# Tuning an antibody against Immunity protein 53

One glutamate stands out on our target, Immunity protein 53 of a polymorphic toxin system. It sits in a loop where both chains of the starting antibody Fv reach it, amid other acidic and aromatic side chains. All structures here, and all effects on binding, come from computation rather than measurement.

The target: MWTPISLTELKEWISRGESKLDDEPLNFWNLIKIAPQKWKEKEYGDEGGGFWVVAVFGNTVVFYNDIEDGFNTSPYTAYGQISEYASEQAELDWIVERLYNSLKRNAQL

The starting Fv: VH: QVQLVQSGAEVKKPGSSVKVSCKAFGGSSSSRIISWVRQAPGQGLEWMGRINIVVGFKNYAQKFQGRVTLIADKSTNTAYMELSSLRSEDTAVYYCAGKIFTDGGYASYIWGQGTMVTVSS VL: DIQMTQSPSSLSASVGDRVTITCRASQGISQRLAWYQQKPEKAPKSLIYAASILQSGVPSRFSGSGSGTDFTLTISSLQPEDFATYYCQQNYDYLLTFGGGTKVEIK

Modelled complex:
């Protein structure tokens, strides 16, 4: 059993990542972000009340893994359920930039 | 600018315990995740466990379950690793490693200088 | 636990040689692999994260590649300061296991 971070702390981490994004990735982020929601995650997330999901993009969510102290991505098939524990130890900007660059590559194909 | 400074070398008898400290200085200051890694003379790196002091999550490598205890004191920015029931094969340098974020936004680790623990009768 | 197998355990090479070190995971770990360099009596130093991305300040002669189970660290032109032991580490799950290490000795 672990104690989740507060919504206030999560918002500070979000703001830190947002501040490092250039205009194009930032615009992308603003299109996909959501008000943070707790989603279930069976490995360890549920033991702390779930993980905060902060964006939904297609079949992928961006979430904060409190245990790993970092933002991650996961596929999902059921809304509200994170499919992969994921162990990325990344700030939001790193995650958003990778998603954005993947979108750019696919659009050019 | 983050720096991890560990306690000094220790000589211990078999069957006793050792408690190694790791104090964080500088940067965004409190490392939120501290890992502990040991290295016996002439051997490789062996991950022992990690503590996330913000959320209170600890996990240990199976080999050390029941003998290792990880502790954090947020008021002093100090983490501790306690290893009990010491044996001669526990003779090693013990490192702490703290997670930091790089300019690229992905984690790296800053390592303490290491603490030699010698177990001999 | 995810086991990480490095090869070779040691090698000798001359300055200027291309050196290749491999790391194999016991299961798929995507690109969640780091490489460390350790010189004698020093703490390890981060070289590469996410399988292929160089840490700041790491010379461009170092490169990493791989995904899934098979990973490679390459030193394109070995320098005298590259004498060290190299370790891979998976960070796919919450148990962060190291490979056994590869000692690189300069002839």
């Amino acid at each position: 059993m672990w104690t989740p971070i507060s919504l206030t702390e999560l918002k500070e981490w979000i703001s830190r990542g947002e501040s490092k994004l250039d205009d194009e990735p930032l615009n992308f982020w603003n299109l996909i972000k959501i008000a943070p929601q707790k989603w279930k995650e069976k490995e360890y997330g549920d033991e702390g009340g779930g993980f905060w999901v902060v964006a939904v993009f297609g079949n992928t969510v961006v979430f904060y893994n409190d245990i790993e102290d970092g933002f991650n991505t996961s596929p999902y098939t059921a809304y509200g359920q994170i499919s992969e524990y994921a162990s990325e130890q990344a700030e939001l900007d790193w995650i958003v930039e990778r998603l954005y660059n993947s979108l750019k590559r696919n659009a050019q194909l | 600018q983050v720096q991890l400074v560990q306690s000094g070398a220790e000589v211990k008898k078999p069957g006793s315990s050792v408690k190694v400290s790791c104090k964080a200085f500088g940067g965004s200051s409190s490392s939120r995740i501290i890992s502990w890694v040991r290295q016996a003379p002439g051997q490789g790196l062996e991950w022992m466990g990690r503590i996330n002091i913000v959320v209170g999550f600890k996990n240990y490598a199976q080999k050390f379950q029941g003998r290792v205890t990880l502790i954090a004191d947020k008021s002093t920015n100090t983490a501790y690793m306690e290893l009990s029931s010491l044996r001669s094969e526990d003779t090693a340098v013990y490192y702490c490693a703290g997670k930091i974020f790089t300019d690229g936004g992905y984690a790296s680790y800053i390592w303490g200088q290491g603490t030699m623990v010698t177990v001999s009768s | 636990d995810i086991q990480m197998t490095q090869s070779p355990s040691s090698l000798s090479a001359s300055v200027g040689d291309r050196v290749t070190i491999t790391c194999r995971a016991s299961q798929g770990i995507s690109q969640r692999l780091a490489w460390y360099q350790q010189k004698p009596e020093k703490a390890p130093k981060s070289l590469i994260y996410a399988a292929s991305i160089l840490q700041s300040g790491v010379p461009s002669r170092f490169s990493g590649s791989g995904s899934g189970t098979d990973f490679t660290l390459t030193i394109s032109s070995l320098q005298p300061e590259d004498f060290a032991t190299y370790y891979c580490q998976q960070n796919y799950d919450y148990l962060l296991t190291f490979g056994g290490g590869t000692k690189v000795e300069i002839k």

That glutamate is E88. Target residues have no prefix, while H: and L: mark the binder's heavy and light chains, each numbered sequentially. Every step mutates the baseline, the best design so far, and is compared with it.

Step 1. With H:V55->R in CDR-H2 and L:Y92->K in CDR-L3 in place, predicted binding rises. The valine rests against W2, T3 and D66. Arginine keeps its backbone hydrogen bond to T3 and adds salt bridges to E9 and D69. Where tyrosine only grazed S87, L:K92 lies against E84 and hydrogen-bonds to the Y85 backbone. Positive charge plausibly suits both acidic patches, though this step cannot divide the credit. The pair enters the baseline.

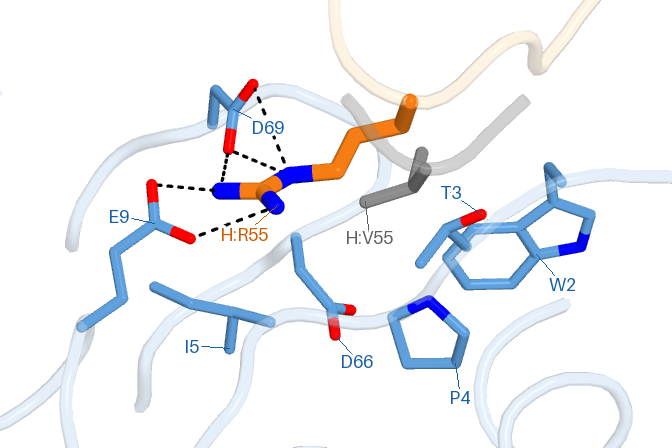
H:V55->R near T3, E9 and D69, with the old side chain gray, the new one orange and target residues blue. These views use one predicted model apiece and draw its polar contacts as dashes; the description keeps to bonds found in a majority of the models.

Step 2. Following L:R32->Y in CDR-L1, the complex is predicted to be less stable. Tyrosine still covers A86 and E88, but gives up arginine's salt bridges to E84 and E88 and its hydrogen bonds to N72 and the T73 backbone. Packing alone seems insufficient, and arginine stays.

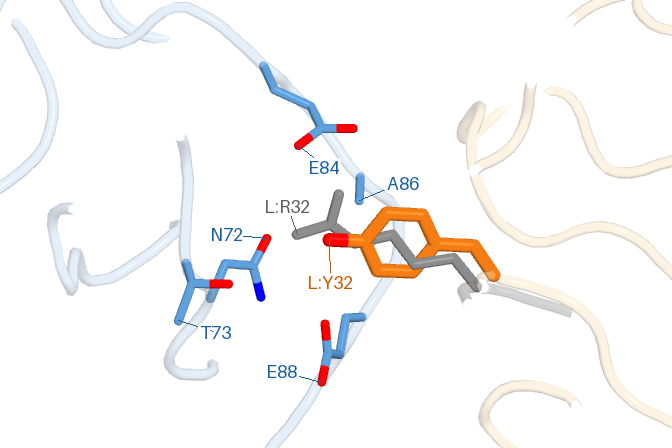
L:R32->Y beside N72, T73, E84, A86 and E88.

Step 3. Computationally, the binder carrying H:R55->L and the framework mutation L:Y49->V binds far less favorably than the baseline. Leucine touches only D66, abandoning E9 and D69, and valine loses tyrosine's faint contact with W94. The missing charge is the likelier cause. Neither mutation is kept.

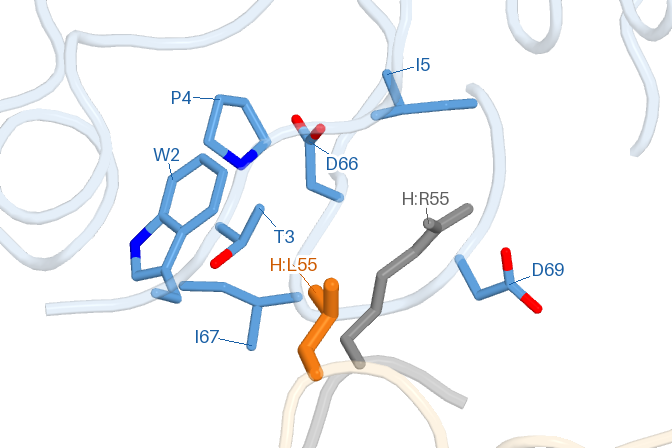
H:R55->L near T3, I5, D66 and D69.

Step 4. In the L:L95->Y variant, the modelled bond with the target is about as strong as in the baseline. Leucine has no lasting target contact at this CDR-L3 position, and the larger tyrosine merely brushes Y44, apparently too little to matter. Leucine stays.

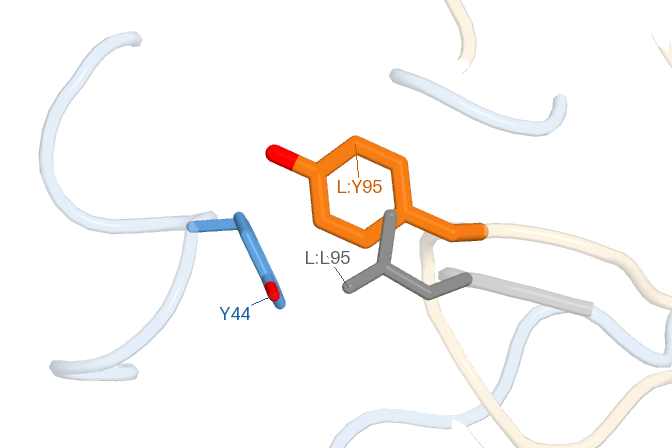
L:L95->Y beside Y44.

Step 5. With H:R32->K and H:I33->V in CDR-H1, predicted binding stays about level. Lysine still touches D69 but loses the W13 contact and the salt bridges to E9 and D69. Valine, like isoleucine, rests on E68. H:R55 may cushion the loss, since it pairs with the same acids. The baseline is unchanged.

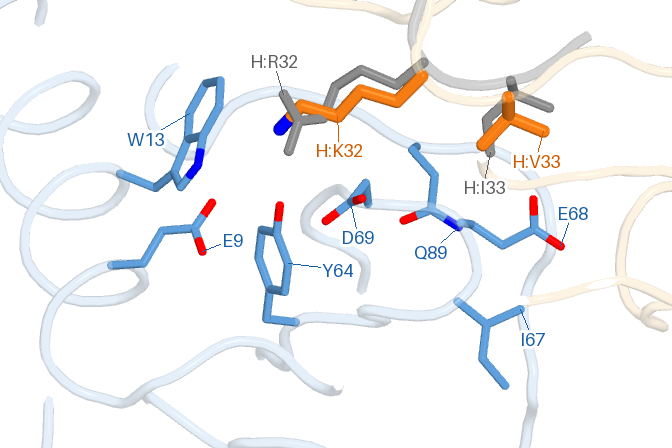
H:R32->K and H:I33->V near E9, W13, E68 and D69.

Step 6. Following H:F101->H in CDR-H3, the modelled complex is less stable. Phenylalanine spans Q89, A90 and E91, whereas histidine engages only Q89, hydrogen-bonding to its backbone. Nearby, the backbone bonds from H:G105 to E91 and H:A107 to Q89 disappear as H:G105 switches to Q89. The larger, nonpolar ring may hold the loop in register, and it stays.

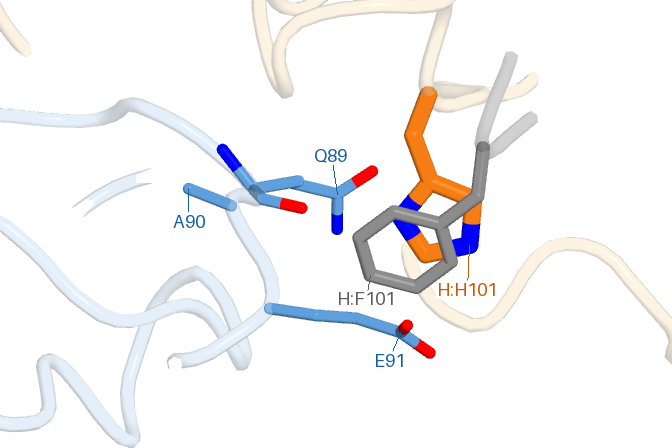
H:F101->H beside Q89, A90 and E91.

Step 7. The binder carrying H:F101->I and H:G104->K, both in CDR-H3, is computed to bind much less favorably than the baseline. Isoleucine trades the ring's broad contact for a glancing touch on Q89. Lysine finds no salt bridge and, like glycine, only skims W94. Lost packing or altered loop shape could be responsible. Both are dropped.

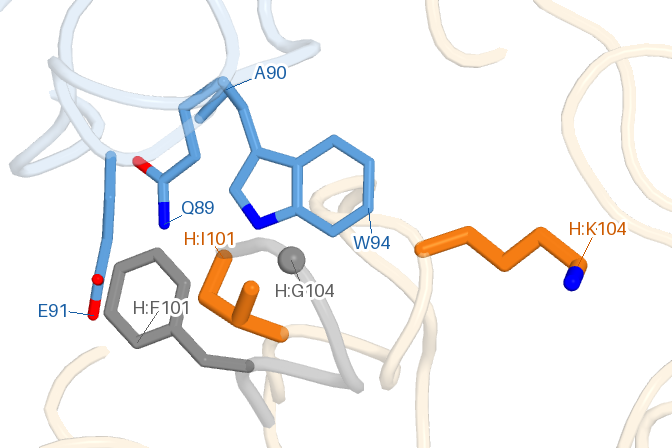
H:F101->I and H:G104->K near Q89, A90, E91 and W94.

Step 8. With H:G105->L in CDR-H3 and L:I53->R in CDR-L2, the predicted bond with the target is far weaker. Leucine leans on W94, but glycine's backbone bond to E91 is gone and H:Y106 lets go of E88. L:R53 remains as peripheral as the isoleucine it replaces. A side chain at H:105 may displace the loop, and the baseline stands.

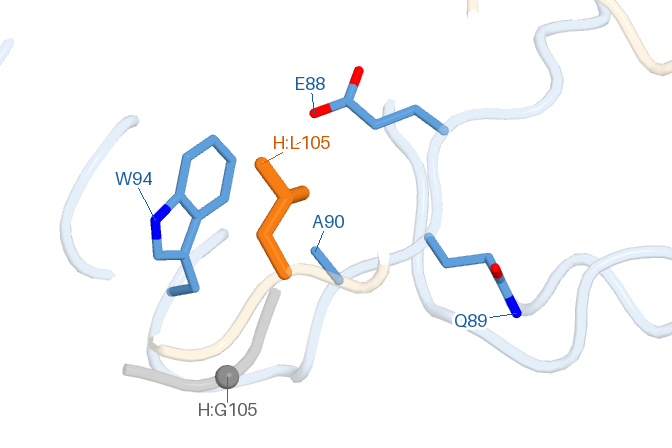
H:G105->L near E88, Q89 and W94, with the old binder laid onto the new pose.

Step 9. With H:G104->Y and L:R32->W in place, predicted binding falls sharply. Tyrosine hardly reaches W94, while tryptophan touches E88 but forfeits arginine's polar network. CDR-H3 also loses hydrogen bonds to E88 and E91. Either mutation may contribute, though the loss at L:32 echoes step 2. Neither is kept.

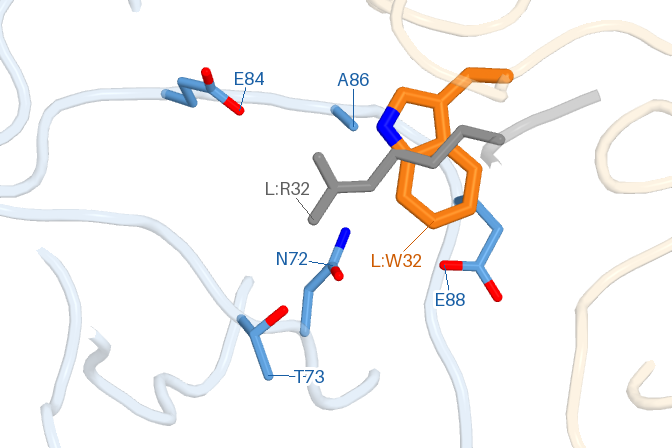
L:R32->W beside N72, T73, E84 and E88.

Step 10. Following H:R55->K, the computed complex is less stable. Lysine preserves the salt bridge to D69 but loses E9, T3 and I5. Charge appears to be only part of the job: arginine's broad guanidinium group can bridge neighboring acids more readily than lysine's compact tip. Arginine stays.

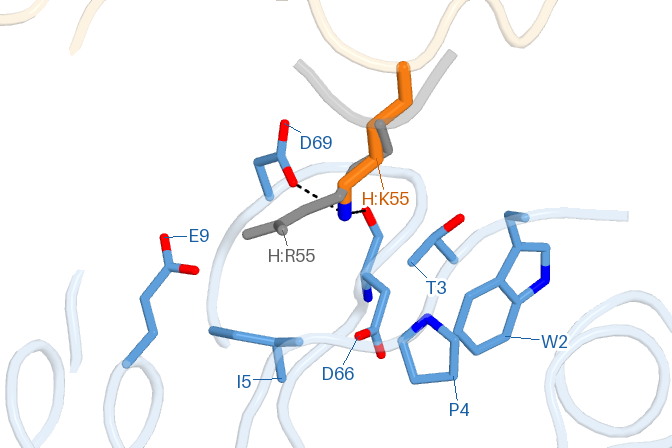
H:R55->K near T3, I5, E9 and D69.

Step 11. Computationally, the binder carrying H:F101->I and H:G105->P binds far less favorably than the baseline. Isoleucine again scarcely meets Q89. Proline settles against E88 and W94, while H:Y106 loses its hydrogen bond to the former and its packing on the latter. Proline has no backbone NH, which may explain why the bond to E91 vanishes. Both are discarded.

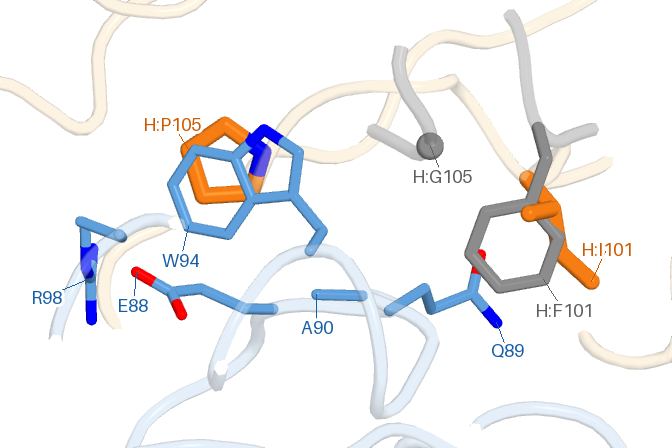
H:G105->P and H:F101->I near E88, Q89 and W94, with the old binder laid onto the new pose.

Step 12. In the variant with H:R55->G and H:F101->I, the bond with the target is expected to be much weaker. Glycine leaves the E9 and D69 patch without its H:55 partner, and isoleucine retains only E91 from the ring's footprint. Both regions probably suffer, and the baseline holds.

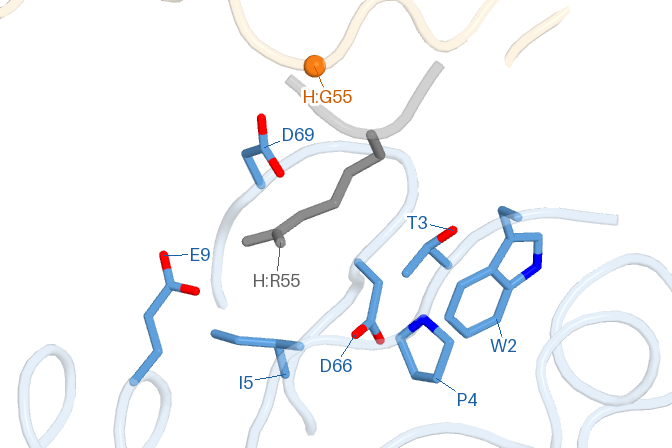
H:R55->G near T3, I5, E9 and D69.

Step 13. With H:G105->K and H:Y106->R in CDR-H3, modelled binding drops steeply. Glycine's backbone bond to E91 goes, along with tyrosine's hold on E88 and W94, and both newcomers just graze E91. Even on an acidic surface, positive charge seems to need the right geometry. Neither carries forward.

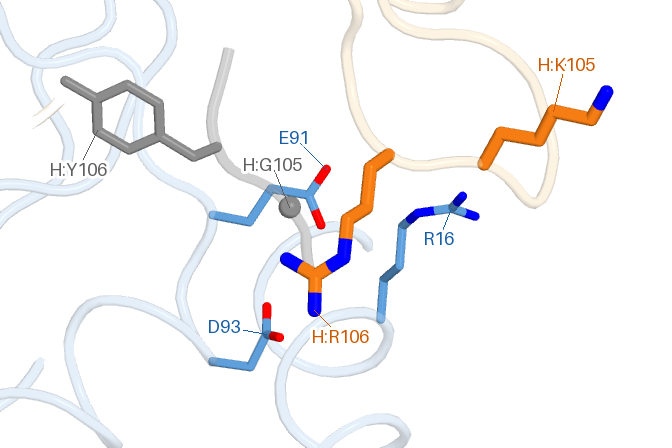
H:G105->K and H:Y106->R near R16, E91 and D93, with the old binder laid onto the new pose.

Step 14. Following H:Y106->I, the complex is predicted to be less stable. Isoleucine still sits against E88 and W94 but has no hydroxyl for the hydrogen bond to E88. Some light-chain contacts with E88, W94 and R98 also lapse, suggesting that tyrosine helps organize its surroundings. It stays.

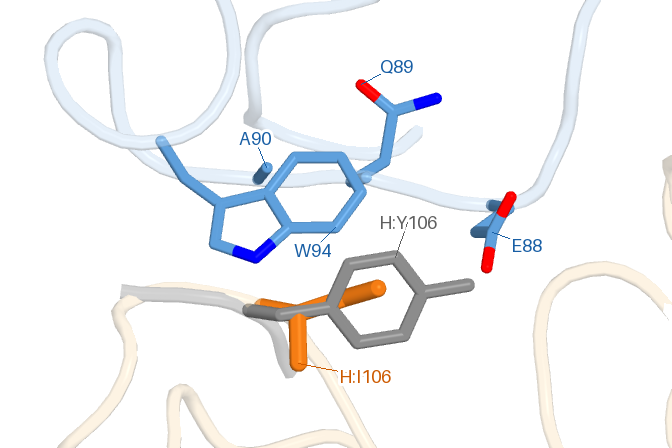
H:Y106->I beside E88, Q89, A90 and W94.

Step 15. The binder carrying L:Y94->L in CDR-L3 is computed to bind more favorably than the baseline. Leucine nestles against Y44 and Y85, as tyrosine did, and neighboring L:D93 gains a hydrogen bond to Y44. The smaller side chain may let the loop seat better. This becomes the baseline.

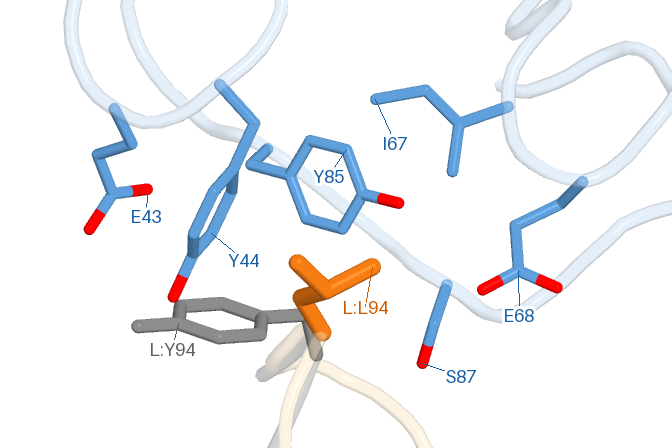
L:Y94->L near Y44, Y85 and S87.

Step 16. In the L:Q31->L variant, the predicted bond with the target is about as strong as in the baseline. This CDR-L1 glutamine hydrogen-bonds to R98, whereas leucine makes no persistent contact. That hydrogen bond apparently contributes little, but with no gain, glutamine stays.

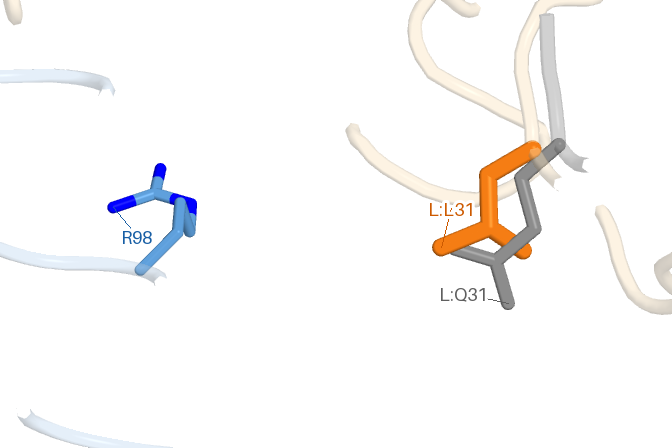
L:Q31->L beside R98.

Step 17. With H:R55->G and the CDR-L3 mutation L:D93->Y in place, predicted binding falls sharply. Backbone bonds to T3 and S87 survive, but arginine's packing and salt bridges disappear, as does aspartate's hydrogen bond to Y44. Other replacements of H:R55 suggest its loss matters, while the tyrosine's own effect is unresolved. Both are dropped.

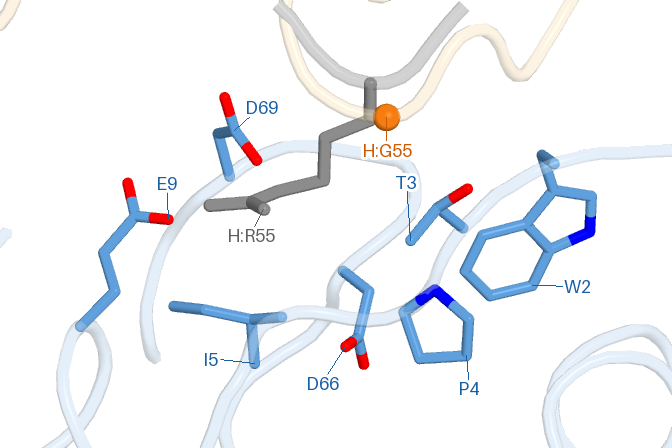
H:R55->G beside T3, E9, D66 and D69.

The best design is the step 15 baseline, carrying H:V55->R, L:Y92->K and L:Y94->L. It is predicted to bind far better than the start, with a confidently modelled interface.

Its sequence: VH: QVQLVQSGAEVKKPGSSVKVSCKAFGGSSSSRIISWVRQAPGQGLEWMGRINIVRGFKNYAQKFQGRVTLIADKSTNTAYMELSSLRSEDTAVYYCAGKIFTDGGYASYIWGQGTMVTVSS VL: DIQMTQSPSSLSASVGDRVTITCRASQGISQRLAWYQQKPEKAPKSLIYAASILQSGVPSRFSGSGSGTDFTLTISSLQPEDFATYYCQQNKDLLLTFGGGTKVEIK

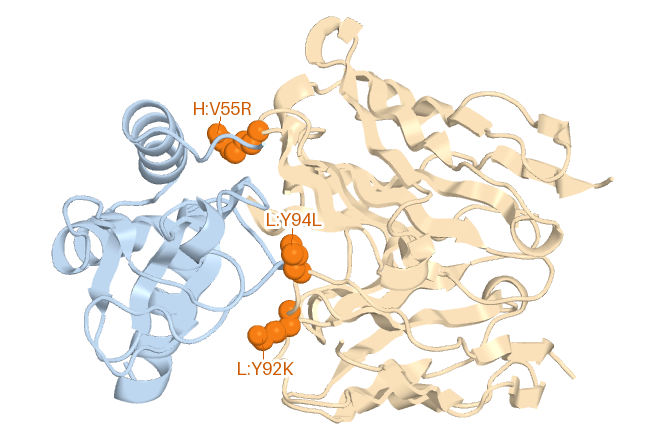
The whole final complex, with the target pale blue, the binder pale orange and side chains that differ from the start as orange spheres.

So what does this target want? The predictions favor arginine at its acidic patches: H:R55 against E9 and D69, where even lysine falls short, and L:R32 against E84 and E88. In CDR-H3, they favor a nonpolar ring at H:101 over A90 and E91, and tyrosine at H:106 to hydrogen-bond with E88 and rest on W94. Glycine at H:105 looks worth keeping for its backbone bond to E91, although it is only ever replaced alongside another mutation.

In CDR-L3, the predictions prefer leucine to tyrosine at L:94, beside Y44 and Y85, while L:K92 is compatible but untested alone. L:31, L:95, H:32 and H:33 tolerate the mutations tried. The changes to avoid, by these predictions, are shortening H:R55, trading L:R32 for an aromatic, and adding bulk or charge to the CDR-H3 tip at the expense of its existing contacts.